# Variants of a minibinder against a surface-adhesin protein E-like domain

The target is a surface-adhesin protein E-like domain-containing protein from Oxalobacteraceae.

Target sequence: MKKLALTLTLGLACVVANAADWQSVGSSDTSELKLDQASIKESNGIREAWSMWNFKEPRKNDGDPKALATFQSYQDFTQYNCKAKTLRLSKEILFAELDGAGAKVDHSDALKGATFVKPAAGSVAEVMMNFVCNFPLDGKPAPAK

Starting binder sequence: MSRLEEVIGRFFKILAEKPGETAEELRELLEEFLEEVKDELTEEEVKKARDILRRYYEMAFGP

Every structure and binding effect described here is a computational prediction rather than a measurement.

## Step 1: I8Q

The I8Q variant shows a large loss of predicted affinity. Ile8, in the binder's first helix, rests against target Ala110, and with glutamine there the binder cannot be placed reliably. A polar amide is probably a poor partner for the alanine's methyl group. The starting design remains the parent sequence.

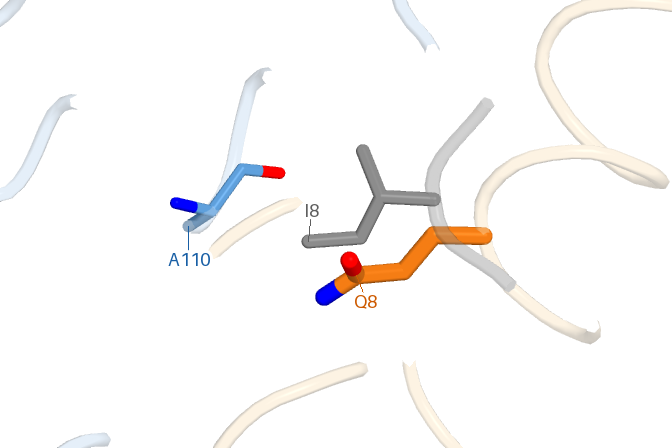
I8Q beside target Ala110, with the old side chain in gray, the new one in orange and the target in blue. These views use one predicted model apiece and draw its polar contacts as dashes; the text follows the consensus of the predictions, so the two can differ.

## Step 2: L4K

The sequence containing L4K is predicted to bind far more loosely and is set aside. Binder Leu4 lies one helical turn from Ile8 and also meets target Ala110, whereas the lysine variant has no dependable binding mode. Together, the two mutations suggest that this patch needs nonpolar cover.

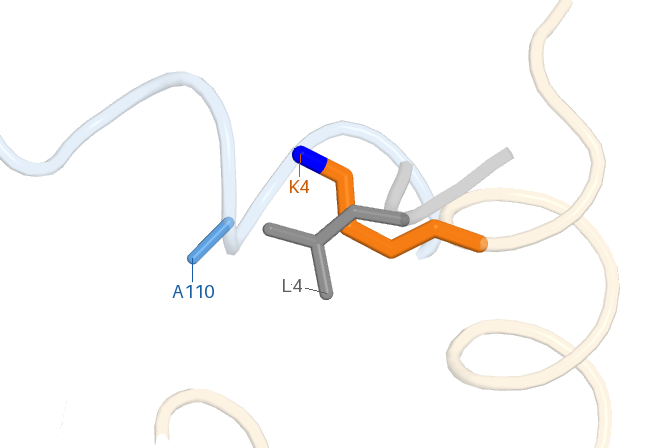
L4K beside target Ala110.

## Step 3: K47V

On a first reading of the prediction, K47V seems to hurt binding, so lysine stays. Lys47, in the binder's third helix, only grazes target Asp62 and Gly63. Valine settles against Asp62, but binder Lys48 and Ile52 lose target His107, and binder Leu4 loses target Ala110. A β-branched residue, less suited to a helix, may shift how the binder sits.

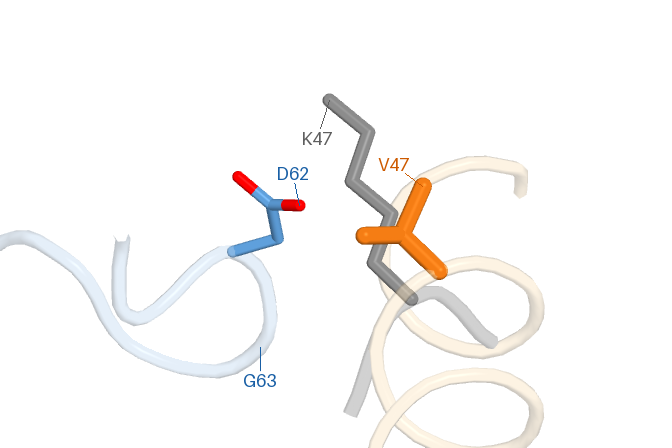
K47V with target Asp62 and Gly63.

## Step 4: E5A

If the binder undergoes E5A, its complex with the target is expected to form far more readily. Glu5, in the first helix, lies against target Lys112. Alanine instead contacts target Ala110, and binder Met1 gains contact with target Lys112 and Gly113. The small, helix-favoring side chain plausibly lets the two surfaces fit more closely. This variant becomes the parent sequence.

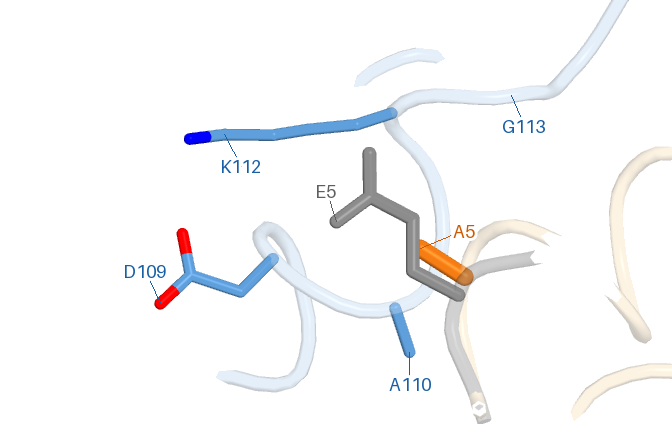
E5A with target Asp109, Ala110, Lys112 and Gly113.

## Step 5: A5Y

The A5Y variant brings a steep fall in predicted affinity, and alanine is retained. Where binder Ala5 fits against target Ala110, tyrosine leaves the complex without a trustworthy arrangement. Since alanine outperforms both glutamate and tyrosine, space here is probably limited.

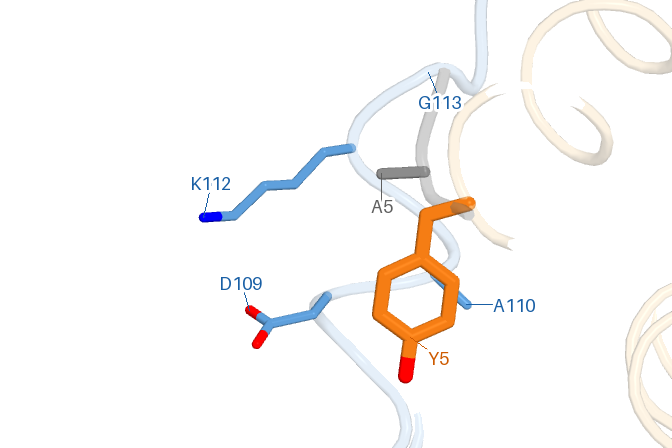
A5Y with target Asp109, Ala110, Lys112 and Gly113.

## Step 6: L15F

The sequence containing L15F binds more loosely in the prediction and is not kept. Both side chains reach target Val117 from the first helix, and binder Phe12 and Ala16 now touch it too. However, binder Phe12 loses target Leu111, binder Tyr56 loses target Leu87, and binder Ala60 loses its backbone hydrogen bond with target Ala120. The larger ring appears to be accommodated at its neighbors' expense.

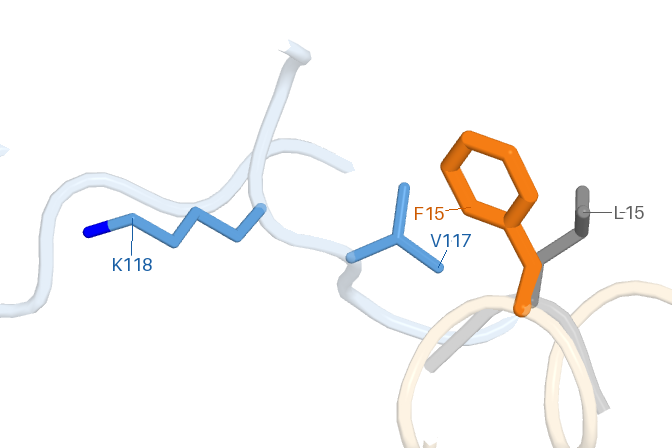
L15F with target Val117 and Lys118.

## Step 7: G9V, G62S and P63M

Taken together, G9V, G62S and P63M seem to hurt predicted binding severely, and none is kept. In the parent sequence, first-helix Gly9 skims target Gly113 and Ala114, while the terminal Gly62 and Pro63 lie loosely near target Gly122 and Val124. The variant cannot be positioned with confidence. Valine may crowd the space that glycine leaves open, but this step cannot separate the mutations.

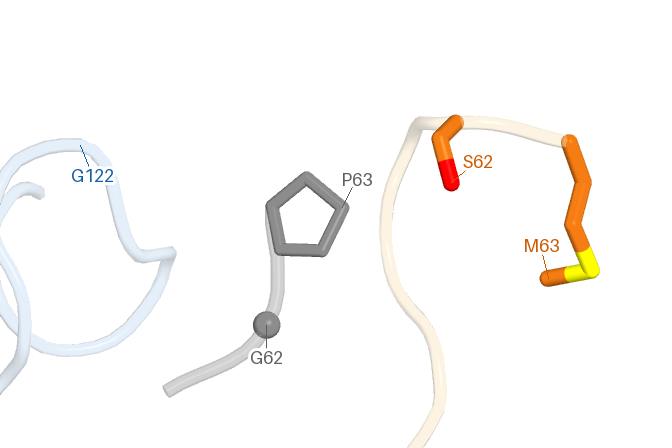
P63M and G62S near target Gly122, with the variant laid onto the earlier design's pose.

## Step 8: P63F

With P63F, the complex is predicted to form about as readily as before, and proline stays. The new terminal ring reaches target Gly26, Ser27, Ser28, Trp53 and Val124. Meanwhile, binder Phe12, Leu15 and Tyr56 lose target Leu111, Val117 and Leu87, respectively. Packing gained at the edge seems to be offset by packing lost at the center.

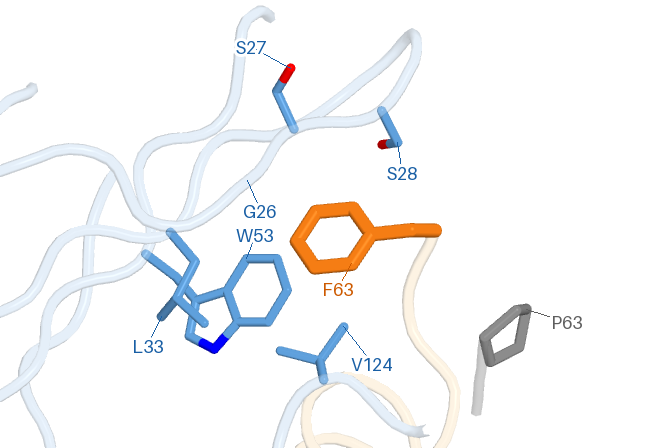
P63F with target Gly26, Ser27, Ser28, Leu33, Trp53 and Val124, with the old binder laid onto the new pose.

## Step 9: G62H

The G62H variant is roughly at parity with the parent sequence in predicted affinity and is not adopted. Histidine forms a backbone hydrogen bond with target Val124, which glycine only brushes, but binder Phe61 loses target Val117. The two changes may cancel.

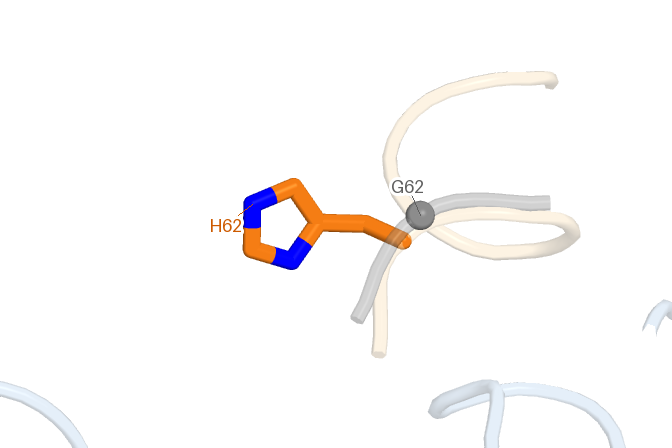
G62H, with no target residue close enough to be drawn.

## Step 10: Y56F

The sequence containing Y56F is predicted to bind more tightly. Tyr56, in the binder's third helix, lies against target Leu87 and Leu89. Phenylalanine keeps both contacts and adds target Val117. Removing the hydroxyl probably suits this hydrophobic patch, where burying a polar group is costly. Y56F joins E5A in the parent sequence.

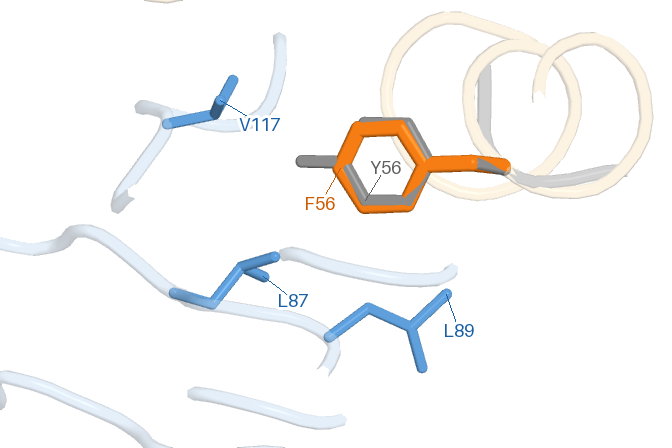
Y56F with target Leu87, Leu89 and Val117.

## Step 11: F12N, K47R and I52T

As modelled, F12N, K47R and I52T together seem to hurt binding greatly, and they are discarded. Binder Asn12 hydrogen-bonds to the backbone of target Thr115 but lacks phenylalanine's contact with target Leu111. Binder Thr52 gives up isoleucine's packing against target His107, while binder Arg47 stays as peripheral as lysine. Making two hydrophobic interface residues more polar is a likely cause, although neither change is tested alone.

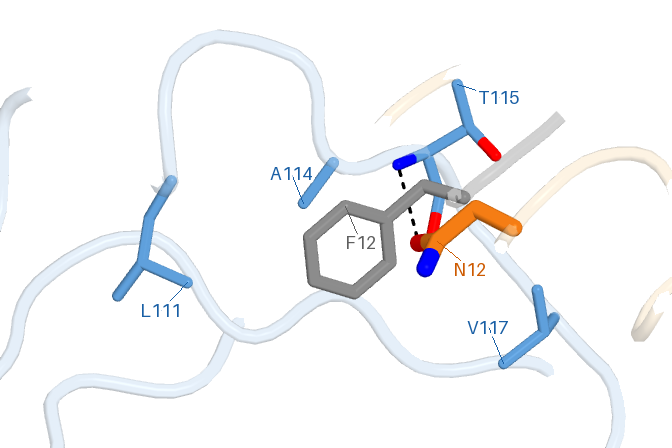
F12N with target Leu111, Ala114, Thr115 and Val117.

## Step 12: D51T

If the binder undergoes D51T, its complex is expected to form much less readily, so aspartate remains. Both third-helix residues hydrogen-bond to the backbone of target Gly63. Threonine loses the packing against that glycine, yet it also removes a like-charge approach to target Asp62. These contacts do not explain so large a loss, though threonine's β-branching may contribute.

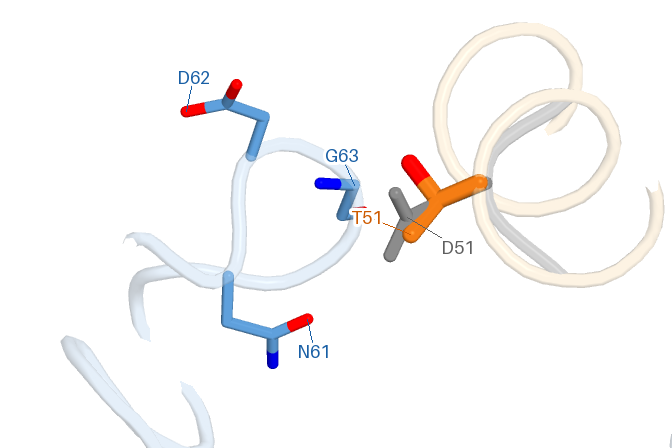
D51T with target Asn61, Asp62 and Gly63.

## Step 13: G62S

G62S alone leaves predicted affinity about level and is not carried forward. Like glycine, serine makes only glancing contact with target Gly122, Ser123 and Val124. This points toward G9V or P63M as the source of the loss in step 7, although the parent sequence has since changed.

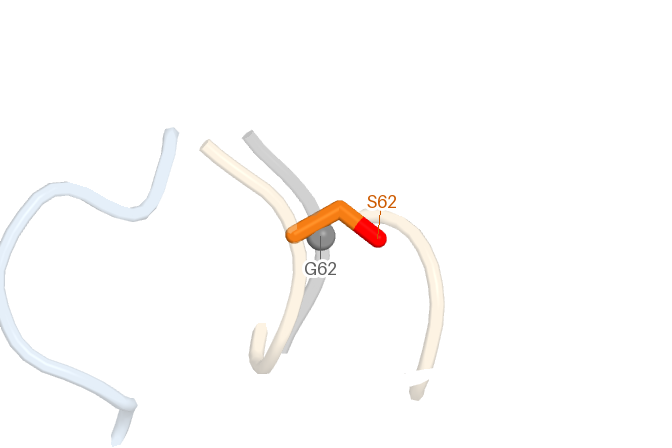
G62S, with no target residue near enough to be shown.

## Step 14: R55Y, G62R and P63M

The sequence containing R55Y, G62R and P63M is computed to bind far more loosely and is dropped. Arg55, in the binder's third helix, lies along target Tyr74 and Leu94 and forms a salt bridge with target Glu92. Tyrosine keeps the packing and adds target Phe71, but cannot supply the charge. Binder Arg62 and Met63 engage target Val124 and Gly122, respectively, while binder Ala60 loses its hydrogen bond with target Ala120. The missing salt bridge is a plausible cause, but the tail mutations may share responsibility.

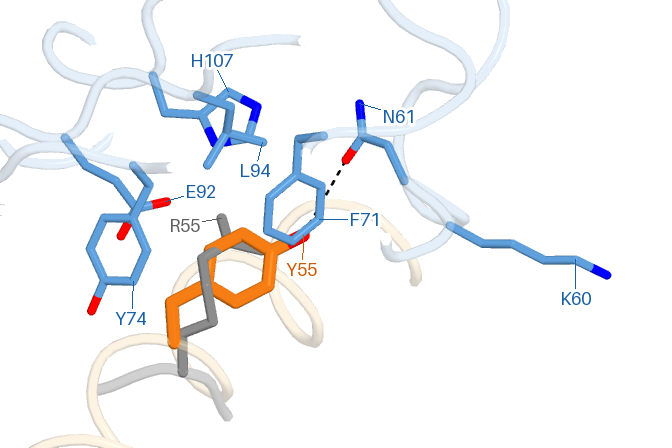
R55Y among target residues including Phe71, Tyr74, Glu92 and Leu94.

## Step 15: R55E

On its own, R55E seems to hurt predicted binding badly, and arginine is kept. The mutation replaces the positive partner of target Glu92 with another negative charge, and no reliable complex emerges. Repulsion is the likely reason, which supports a role for the salt bridge in the previous step.

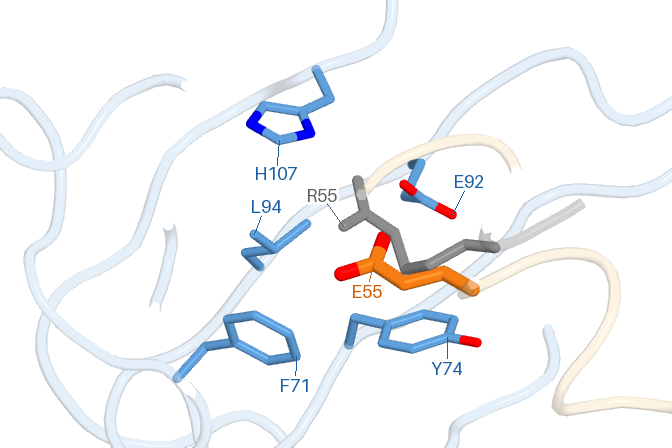
R55E with target Phe71, Tyr74, Glu92, Leu94 and His107.

## Step 16: I8V, E21A and M59F

If the binder undergoes I8V, E21A and M59F, its complex is predicted to form more readily. In the third helix, Phe59 keeps methionine's packing against target Val124 and Ala125 and extends to target Met128. Its backbone hydrogen bond with Ala125 persists, while that with Val124 is lost. Binder Val8 touches target Ala110 more lightly than isoleucine does, and binder loop position 21 has no consistent target contact before or after. The added aromatic packing is a plausible source of the gain, but no variant isolates it. All three mutations enter the parent sequence.

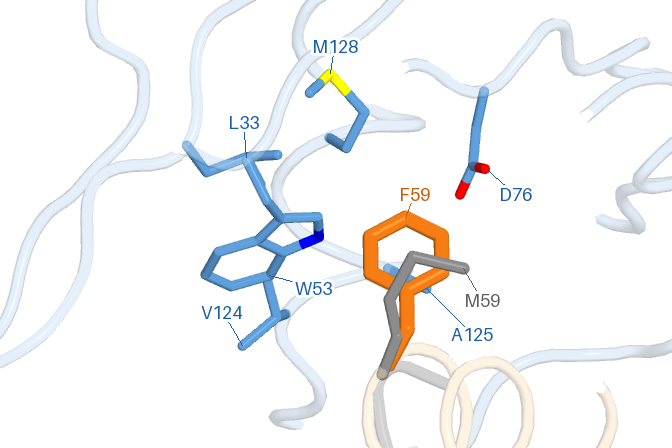
M59F among target residues including Trp53, Val124, Ala125 and Met128.

## Step 17: M1L, F12Y and K47N

The variant with M1L, F12Y and K47N shows near parity in predicted affinity, so the parent sequence stands. Binder Leu1 preserves the contacts with target Lys112 and Gly113, and binder Asn47 preserves that with target Gly63. Binder Tyr12 retains target Leu111 and Ala114 and adds target Arg88, Thr115 and Val117, with no net benefit in this combination. Set beside step 11, this is consistent with position 12 preferring an aromatic ring.

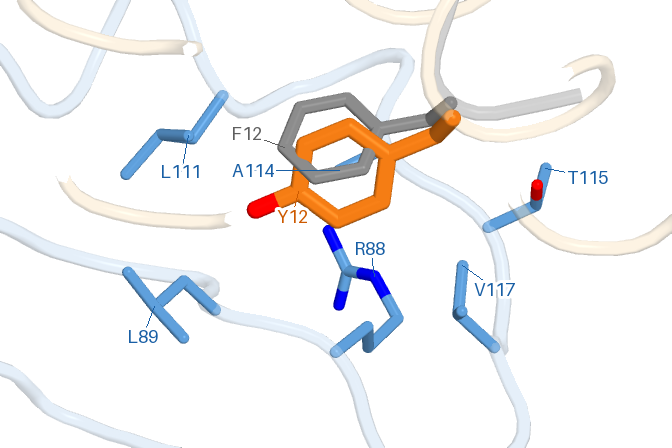
F12Y with target Arg88, Leu89, Leu111, Ala114, Thr115 and Val117.

## Step 18: D51E, R55V and F56L

The sequence containing D51E, R55V and F56L is predicted to bind much more loosely and is rejected. Binder Glu51 lacks aspartate's hydrogen bond to target Gly63. Binder Val55 touches target Tyr74 and Glu92 but loses the salt bridge and the contact with target Leu94. Binder Leu56 reaches target Leu89 but no longer Leu87 or Val117. Each mutation removes an interaction, so the loss cannot be assigned to any one.

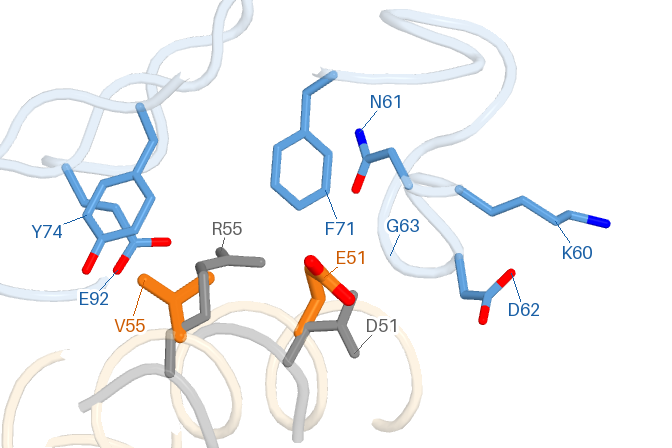
D51E and R55V among target residues including Asp62, Gly63, Tyr74 and Glu92.

## Step 19: E44N

In the prediction, E44N seems neutral for binding, and it is not retained. Either side chain at this third-helix position scarcely reaches target Gly63. Binder Lys48 loses its salt bridge with target Asp64, while binder Pro19 gains contact with target Lys118. That salt bridge may therefore be dispensable, or its loss may be compensated.

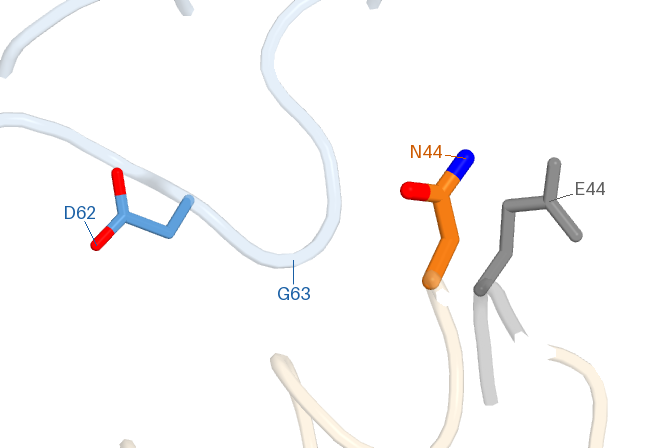
E44N with target Asp62 and Gly63.

## The resulting design and the target's preferences

The highest-ranked variant is that of step 16. It carries E5A, I8V, E21A, Y56F and M59F, has a confidently modelled interface, and is predicted to bind far better than the starting design.

Final binder sequence: MSRLAEVVGRFFKILAEKPGATAEELRELLEEFLEEVKDELTEEEVKKARDILRRFYEFAFGP

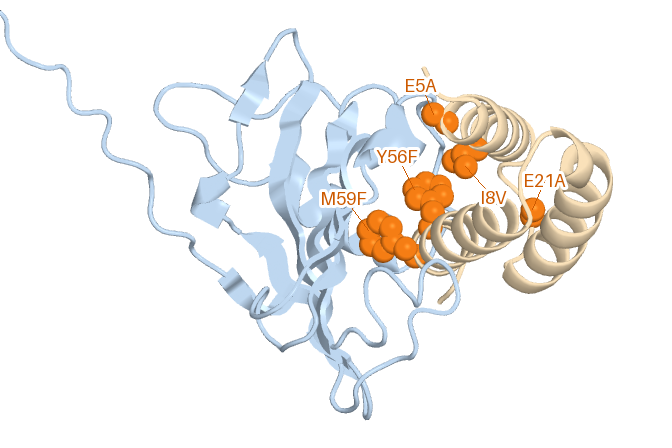
The whole final complex, with the target in pale blue, the binder in pale orange and the side chains that differ from the start as orange spheres.

On the binder's first helix, the predictions favor a closely fitting nonpolar face. Leu4, a small Ala5 and an aliphatic residue at position 8 face target Ala110. An aromatic residue at binder position 12 covers target Leu111 and Ala114, and leucine at position 15 suits target Val117 better than phenylalanine does.

On the third helix, they favor Asp51 against the backbone of target Gly63, and Arg55 paired with target Glu92. Binder Ile52 packs against target His107, binder Phe56 against target Leu87, Leu89 and Val117, and binder Phe59 against target Val124, Ala125 and Met128, although support for positions 52 and 59 comes only from combined mutations.

The single mutations at binder positions 44, 62 and 63 make little predicted difference. The predictions disfavor polar or charged residues facing target Ala110, bulk at binder position 5, valine at 47, threonine at 51 and loss of the positive charge at 55, and they offer no reward for new contacts gained at the expense of the central hydrophobic packing.